Biochemist: The target is a zeta toxin domain-containing protein from Hypocreales, possibly just one domain: MEPPRLLPERCVIICAFVASGKTWLTTNSKNLGLSGFNVLDLDSSVIPKENGQRASNFKELYMAKVRESIAPNTIVLISTHEEIRSALVEEGLNYALVYPVRDLKGEWIRRLRSRKSPEGLIDIVHKDWSSMLDECENQGGCSHYALEKGLYLSDMIGNIMEGMLPGTC

The starting minibinder has 78 residues: NPELEELQELVIEPTRYVNRYLIAALVNPDVVNPEDAEEFKRLAAEFRKYKKKGDLKELRRVRREMRRALKRVERKNQ

Predicted starting complex, target first:
């Protein structure tokens, strides 16, 4: 097991489940009092598709974007792709994994529909809810943060930062 | 069910108060003295305890005390 790599001062990496509120946090960080922070939302679309399909070296390219984003006073938001979660662990990059408590499937389907998410995404969440949460709950090498009923990433960001950042002396 | 709805609000609001406090402490550590920090630590522990028990009466008290404590910290920050 590789020891954790030190991140720059006040830098955190957050892997957040779909519909957790990454975009809202990014656009409203100043209103939350985070004006001294750069909030970067690294959606998977930051890596262009090849002929309508995910690039053959997607993991390598995405991890390069992650490494480029590591900087002081920076919150890096990424999706919960298994290959990226594993790559972060392999590189010794500590991260917070944020996902809903298990009994919130109904709420998550409602969130996706209210924002008019593609039916394909809604179908995946409907079909694979249990297995996706099993993957999150069993992921090692990271810190876990559960979203309870009615809560978004923006309601937890203070807790996450407090738990992820080393204390100051 | 009105009691279930109240319980949900009594979980959400204190979670948001703790969140706002922690952001303030992160961004402006000079405005949070040891007494304020200890008060929030105690209230957060009481919140976790009474949330687990589903104790509406104590959750109402904890919410009220957290709001007051947060307002004191936020006034110092202005």
């Amino acid at each position: 097991m590789e020891p954790p790599r030190l991140l720059p001062e006040r830098c955190v990496i957050i892997c957040a489940f779909v519909a957790s509120g990454k975009t809202w946090l990014t656009t409203n960080s100043k209103n939350l009092g985070l004006s001294g922070f750069n909030v970067l939302d690294l959606d998977s679309s930051v890596i262009p598709k090849e002929n309508g399909q995910r690039a053959s070296n997607f993991k390598e390219l995405y991890m390069a974007k992650v490494r480029e984003s590591i900087a002081p006073n920076t919150i890096v938001l990424i999706s919960t792709h298994e290959e990226i979660r594993s790559a972060l662990v392999e590189e010794g990059l500590n991260y917070a994994l944020v996902y809903p408590v298990r009994d919130l499937k109904g709420e998550w389907i409602r969130r996706l529909r209210s924002r008019k998410s593609p039916e394909g995404l809604i179908d995946i969440v409907h079909k694979d809810w249990s297995s996706m949460l099993d993957e999150c709950e069993n992921q090692g090498g990271c810190s876990h943060y559960a979203l309870e009923k009615g809560l978004y990433l923006s309601d937890m960001i203070g807790n996450i930062m407090e738990g992820m950042l080393p204390g100051t002396c | 069910n009105p009691e279930l709805e109240e319980l949900q609000e009594l979980v959400i609001e204190p979670t948001r108060y703790v969140n706002r406090y922690l952001i303030a402490a992160l961004v402006n550590p000079d405005v949070v003295n040891p007494e304020d920090a200890e008060e929030f630590k105690r209230l957060a522990a009481e919140f976790r305890k009474y949330k687990k028990k589903g104790d509406l009466k104590e959750l109402r008290r904890v919410r009220r005390e957290m709001r007051r404590a947060l307002k004191r910290v936020e006034r110092k920050n202005q």

Where do they meet?

Structural biologist: Binder helix 1 lies across target residues K149 to E162 and reaches a hydrophobic patch around target L32, L34 and F37. From helix 2, K51 pairs with target E148. Residues numbered above 78 are always the target's, and I'll flag its lower-numbered ones. All the structures and effects we discuss are model predictions, untested by experiment.

Biochemist: What does R16N+V18I+I23E+V27I do?

Structural biologist: R16 forms a salt bridge with D155, I23 nestles against target L32, G33, L34 and I157, and both valines only graze the target. Predicted binding is much weaker, with no reliable pose. Burying a charge at position 23 is one plausible cause.

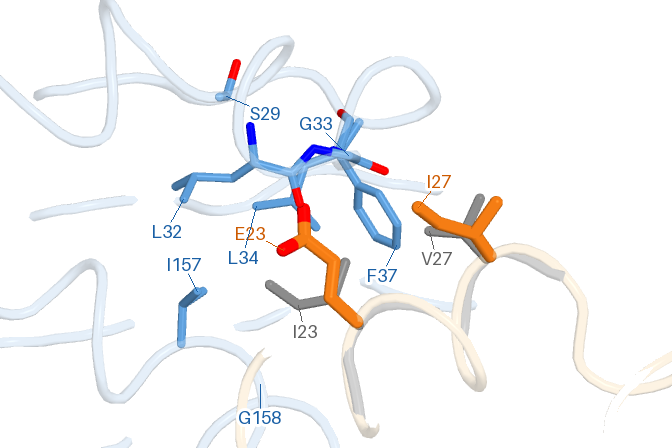
I23E+V27I overlaid on the earlier pose near target L34, F37 and I157, with old side chains gray, new ones orange and target residues blue. In every panel, a dashed line is a polar contact in that particular model; some don't hold up in repeat predictions, and the text doesn't count them.

Biochemist: And Q8D+A25K, again from the start?

Structural biologist: Q8 rests against K149, while A25 has no steady partner. Predicted binding is stronger, making this the current lead. D8 forms a salt bridge with K149 and K25 with E162, so either charge pair, or both, may be responsible.

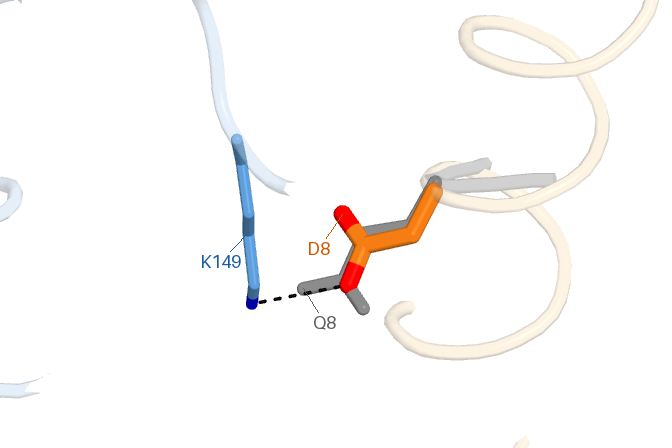
Q8D beside target K149.

Biochemist: What about D8E+R16V+K25F+L26A?

Structural biologist: The three charged residues pair with K149, D155 and E162, respectively, and L26 lies against target F37 and M161. Predicted binding becomes much weaker, and the binder cannot be placed confidently. Removing two salt bridges and a hydrophobic contact probably costs too much.

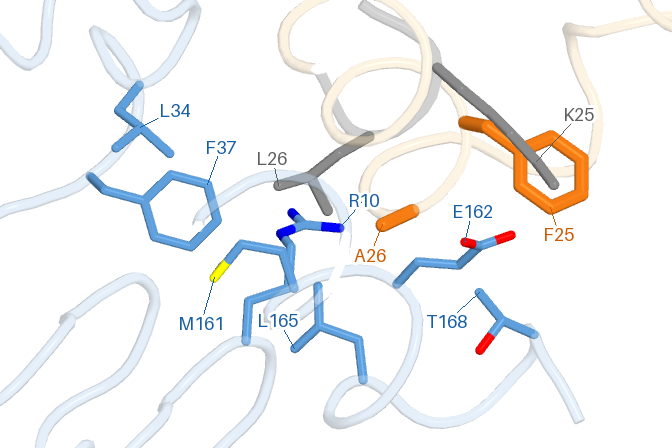
K25F+L26A near target F37, M161 and E162.

Biochemist: How does D8E+A44R fare?

Structural biologist: D8 pairs with K149; A44, on helix 2, makes no lasting contact. Here predicted binding is much weaker. E8 loses the salt bridge and approaches D103, suggesting repulsion, while R44 finds no partner. The K25 and K51 bridges also disappear, although binder R48 picks up E148.

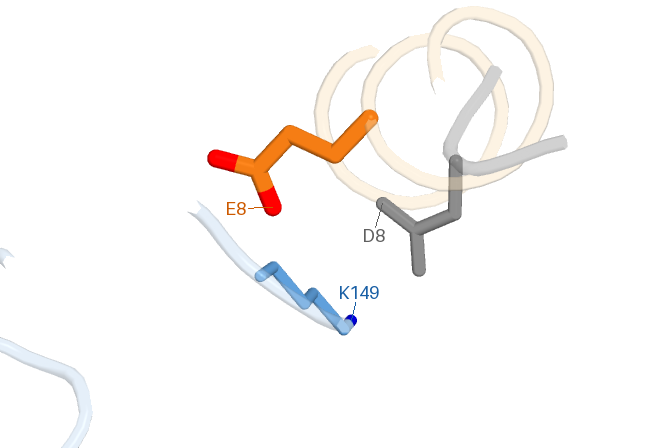
D8E next to target K149.

Biochemist: And V18A+L22R+L26M+V27F?

Structural biologist: The valines are peripheral, L22 covers G158, N159 and E162, and L26's backbone hydrogen-bonds to target R10. The variant has weaker predicted binding. R22 gains a bridge to E162 and F27 packs broadly, but the R10 bond goes and I23 leaves I157. The added bulk may unseat the helix.

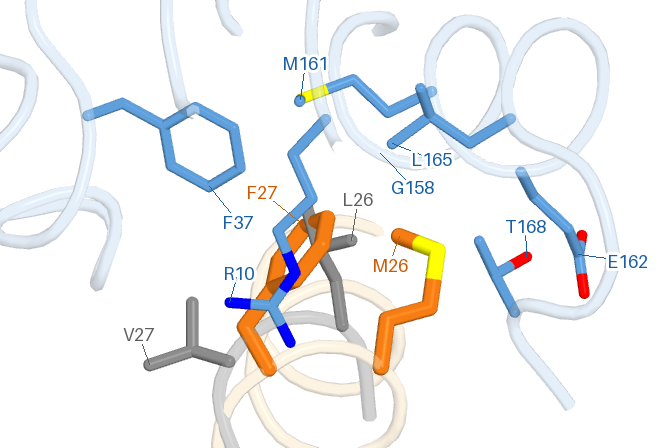
L26M+V27F with target R10, F37, M161 and L165.

Biochemist: What happens with D8E+L22I+K25P+V27K?

Structural biologist: D8 and K25 hold salt bridges, L22 lies over G158, and V27 brushes target G33 and F37. Predicted binding is far weaker, and no dependable pose emerges. Proline could distort helix 1, though its effect isn't isolated.

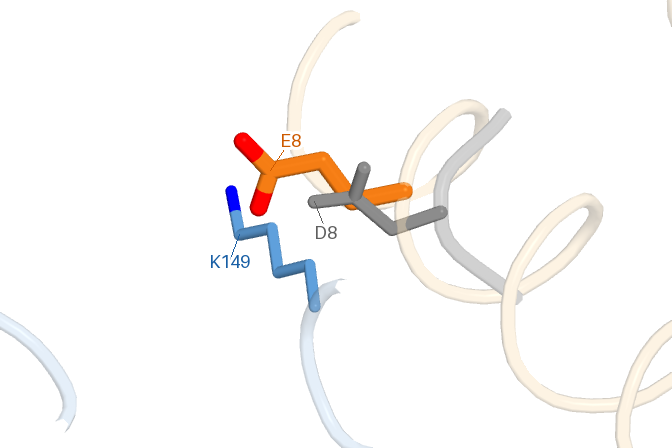
D8E superimposed on the earlier pose beside target K149.

Biochemist: And D8Q+R16N?

Structural biologist: D8 pairs with K149, while R16 pairs with D155 and hydrogen-bonds to the G150 backbone. This weakens predicted binding. Q8 and N16 merely skim K149 and D155, presumably because neutral amides lack the charge attraction.

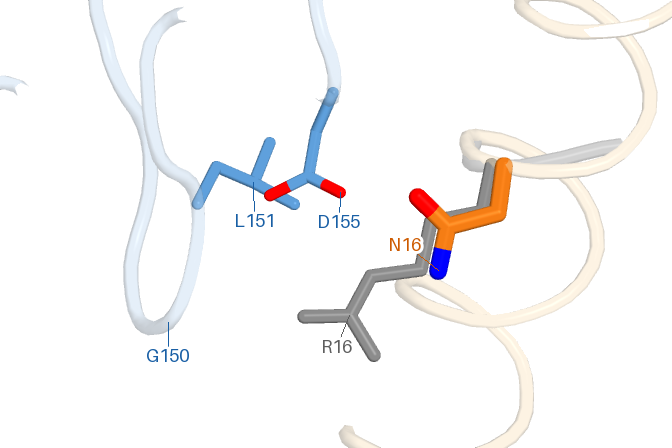
R16N near target G150, L151 and D155.

Biochemist: What comes of L26M+K51I?

Structural biologist: L26 contacts target R10, F37 and M161, and K51 bridges to E148. Predicted binding comes out weaker. M26 keeps the packing and adds L165 but loses the R10 hydrogen bond, and I51 has no steady partner. Either loss could matter.

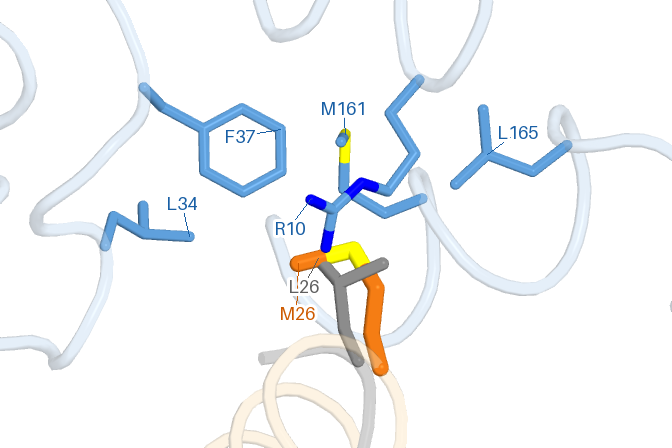
L26M among target R10, F37, M161 and L165.

Biochemist: How about N19D+L22Q?

Structural biologist: N19 hydrogen-bonds to the backbone of S154, I157 and G158, and L22 spans G158, N159 and E162. The pair gives weaker predicted binding. D19 trades the S154 bond for one to N159, Q22 retains only G158, and K25 loses its bridge. Asparagine can both donate and accept hydrogen bonds, which may suit this backbone better.

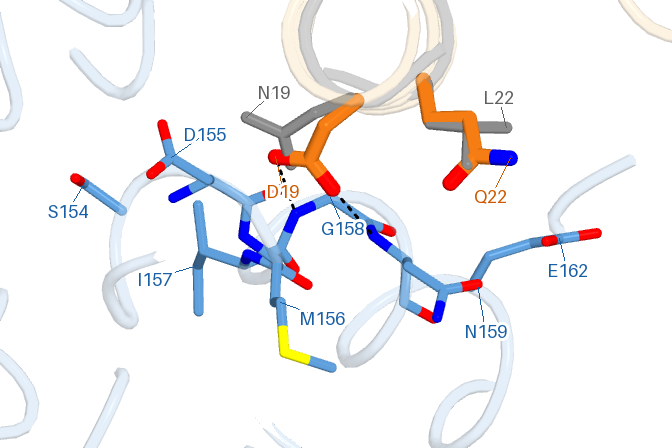
N19D+L22Q along target S154 to N159 and E162.

Biochemist: And L22F+I23M+K25Q+K51Q?

Structural biologist: L22 and I23 supply hydrophobic packing, and the lysines pair with E162 and E148. Predicted binding turns much weaker. F22 keeps the same partners, M23 exchanges target L32 for G158, Q25 hardly reaches E162, and Q51 hydrogen-bonds to E148. Losing both salt bridges may outweigh the new packing from binder V11 and V27.

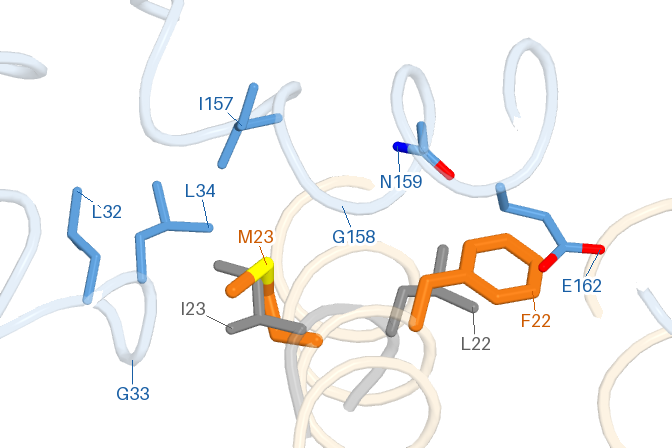
L22F+I23M against target L32, L34, I157 and E162.

Biochemist: What does L4E+L7Y+D8F+A44R do?

Structural biologist: Of these, only D8 has a steady partner, K149. Predicted binding is stronger, and this becomes the current lead. Y7 lies against K149 and hydrogen-bonds to its backbone. R44 hydrogen-bonds to N159 and takes over E162 from K25. E4 and F8 make no lasting contact, so Y7 and R44 are plausible contributors, though neither is isolated. R44 found no partner alongside D8E, so context seems important.

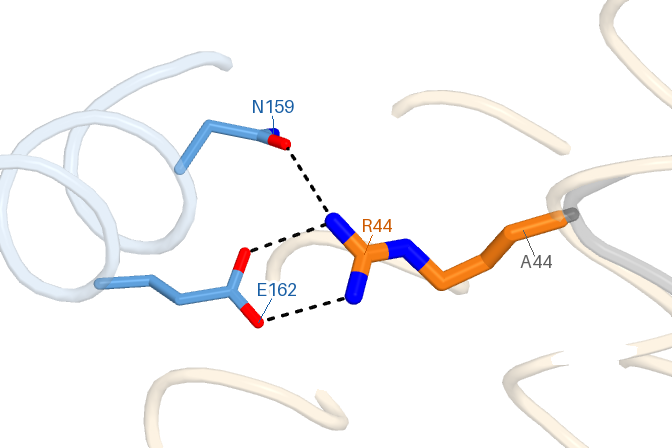
A44R with target N159 and E162.

Biochemist: From there, what about I23M+K51I?

Structural biologist: I23 occupies the hydrophobic patch, and K51 pairs with E148. The result is weaker predicted binding. M23 again shifts from target L32 to G158, the E148 bridge vanishes, and L26 loses its bond to target R10. Poorer fit and lost charge may both contribute.

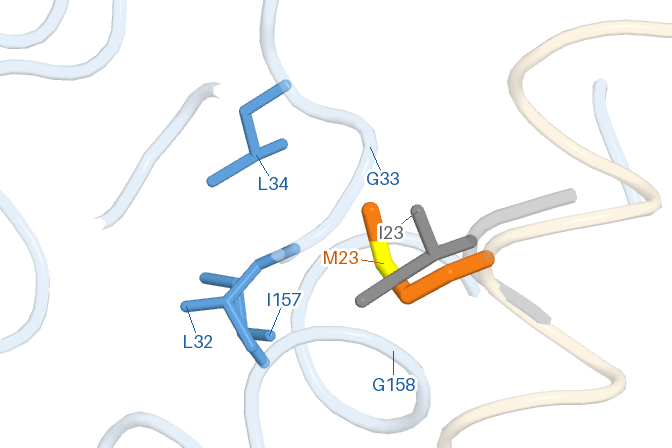
I23M beside target L32, L34, I157 and G158.

Biochemist: And Y7L+T15I+N19D+V27M?

Structural biologist: Y7 and N19 hydrogen-bond to target backbone, T15 rests on L151, and V27 skirts the hydrophobic patch. Binding is predicted to be far weaker, with no trustworthy pose. Removing hydrogen-bond donors at positions 7 and 19 is a possible explanation.

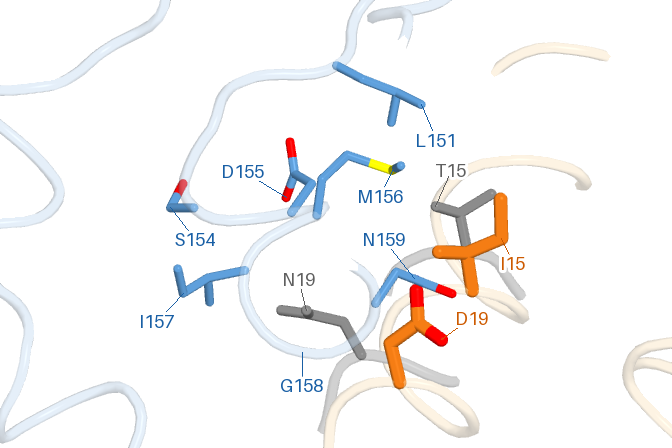
T15I+N19D placed on the earlier pose near target L151 and S154 to N159.

Biochemist: How does V27F+R44L compare?

Structural biologist: V27 lightly contacts the target loop around L34, and R44 engages N159 and E162. Predicted binding weakens. F27 settles against target L34, G36 and F37, but I23 loses I157, as in the earlier F27 variant. L44 has no steady partner, and K25 regains E162. Crowding by the ring or the loss of arginine could explain it.

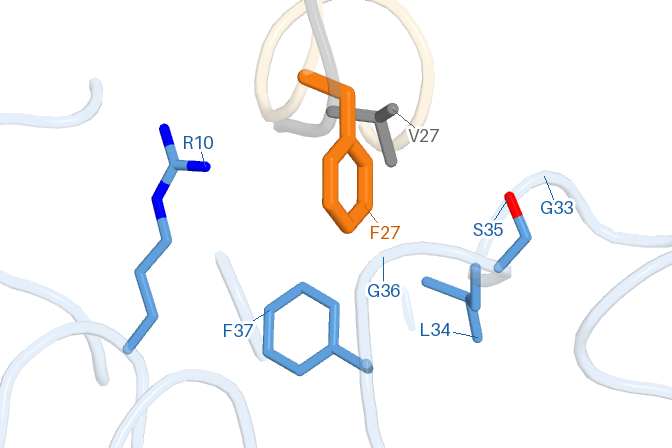
V27F by target L34, G36 and F37.

Biochemist: What about I12V+L22A?

Structural biologist: I12 touches G150 and L151, and L22 covers G158, N159 and E162. With both shortened, predicted binding is weaker. V12 keeps only L151 and A22 only G158, so reduced packing is the likely cause.

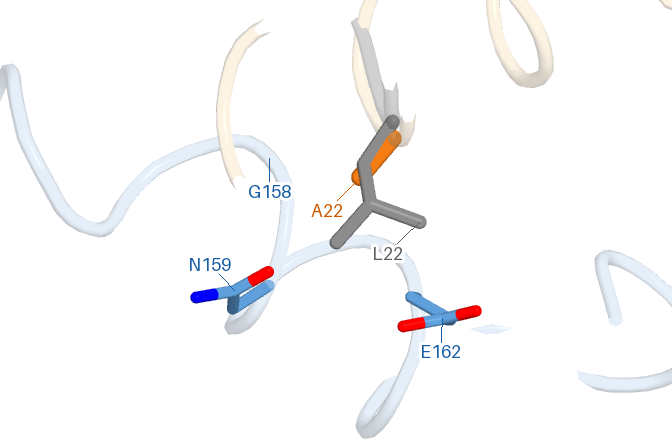
L22A facing target G158, N159 and E162.

Biochemist: And R16H+I23D?

Structural biologist: R16 bridges to D155, and I23 sits against target L32, L34 and I157. Predicted binding is much weaker, leaving the binder's placement uncertain. The change probably breaks the bridge and forces a carboxylate against nonpolar side chains.

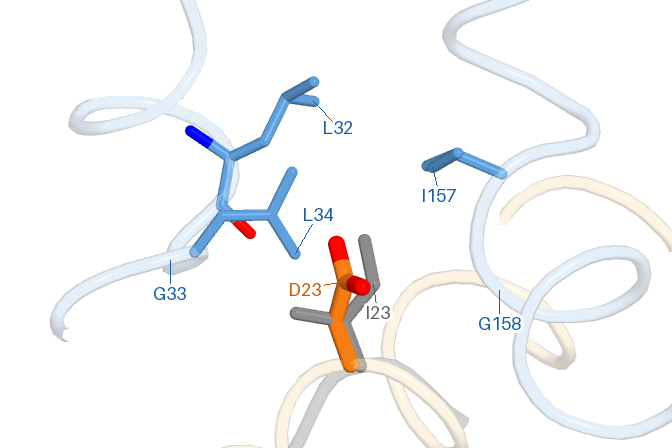
I23D overlaid on the earlier pose near target L32, L34 and I157.

Biochemist: What does I12Q+L26V give?

Structural biologist: I12 lies against G150 and L151, and L26 against target F37 and M161. Predicted binding is weaker. V26 keeps the same partners, while Q12 retains L151 and hydrogen-bonds to the K149 backbone. Y7 loses K149 and R44 loses N159, although F8 and R16 gain contacts. Glutamine may be displacing the tyrosine.

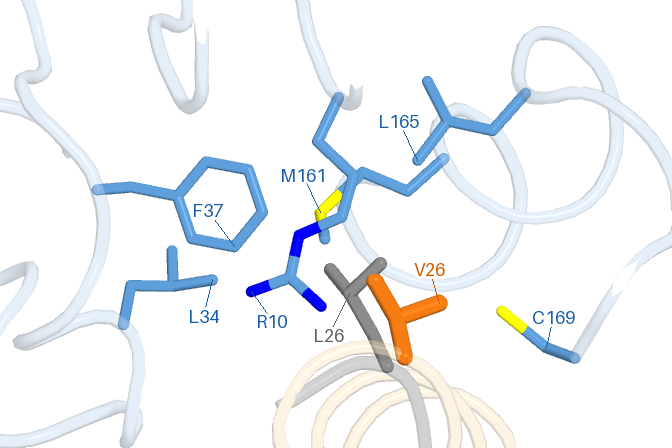
L26V near target R10, F37 and M161.

Biochemist: Which design is best overall?

Structural biologist: The one carrying L4E+L7Y+Q8F+A25K+A44R, whose predicted binding is much stronger than the start's, with a confidently modelled interface: NPEEEEYFELVIEPTRYVNRYLIAKLVNPDVVNPEDAEEFKRLRAEFRKYKKKGDLKELRRVRREMRRALKRVERKNQ

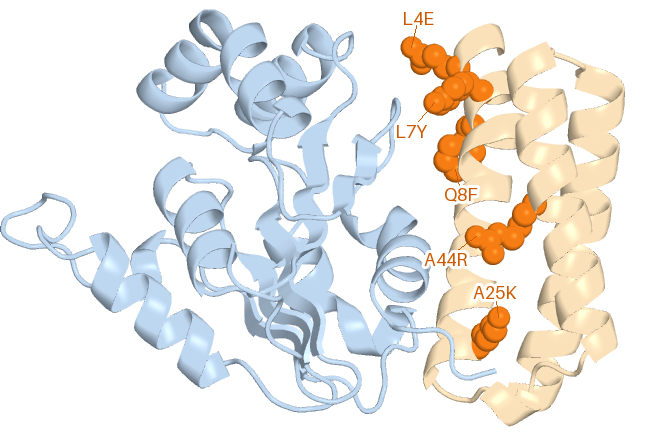
The final complex, with the target pale blue, the binder pale orange and side chains that differ from the start as orange spheres.

Biochemist: So what does this target want from a binder?

Structural biologist: The predictions favor a helix with N19 hydrogen-bonding to the target backbone, flanked by aliphatic packing: I12, with T15, on L151, L22 over G158, and I23 and L26 on the patch around target L34, F37 and M161. Around that core they favor positive side chains facing the target's acids, with R16 at D155, R44 at E162 and K51 at E148, plus Y7 against K149.

They disfavor variants with an acid at position 19 or 23, glutamate at 8, proline within helix 1, larger residues at 27, shortened or methionine-substituted packing residues, or neutral replacements for those positive charges. Every variant combines mutations, so each single-position preference remains an inference.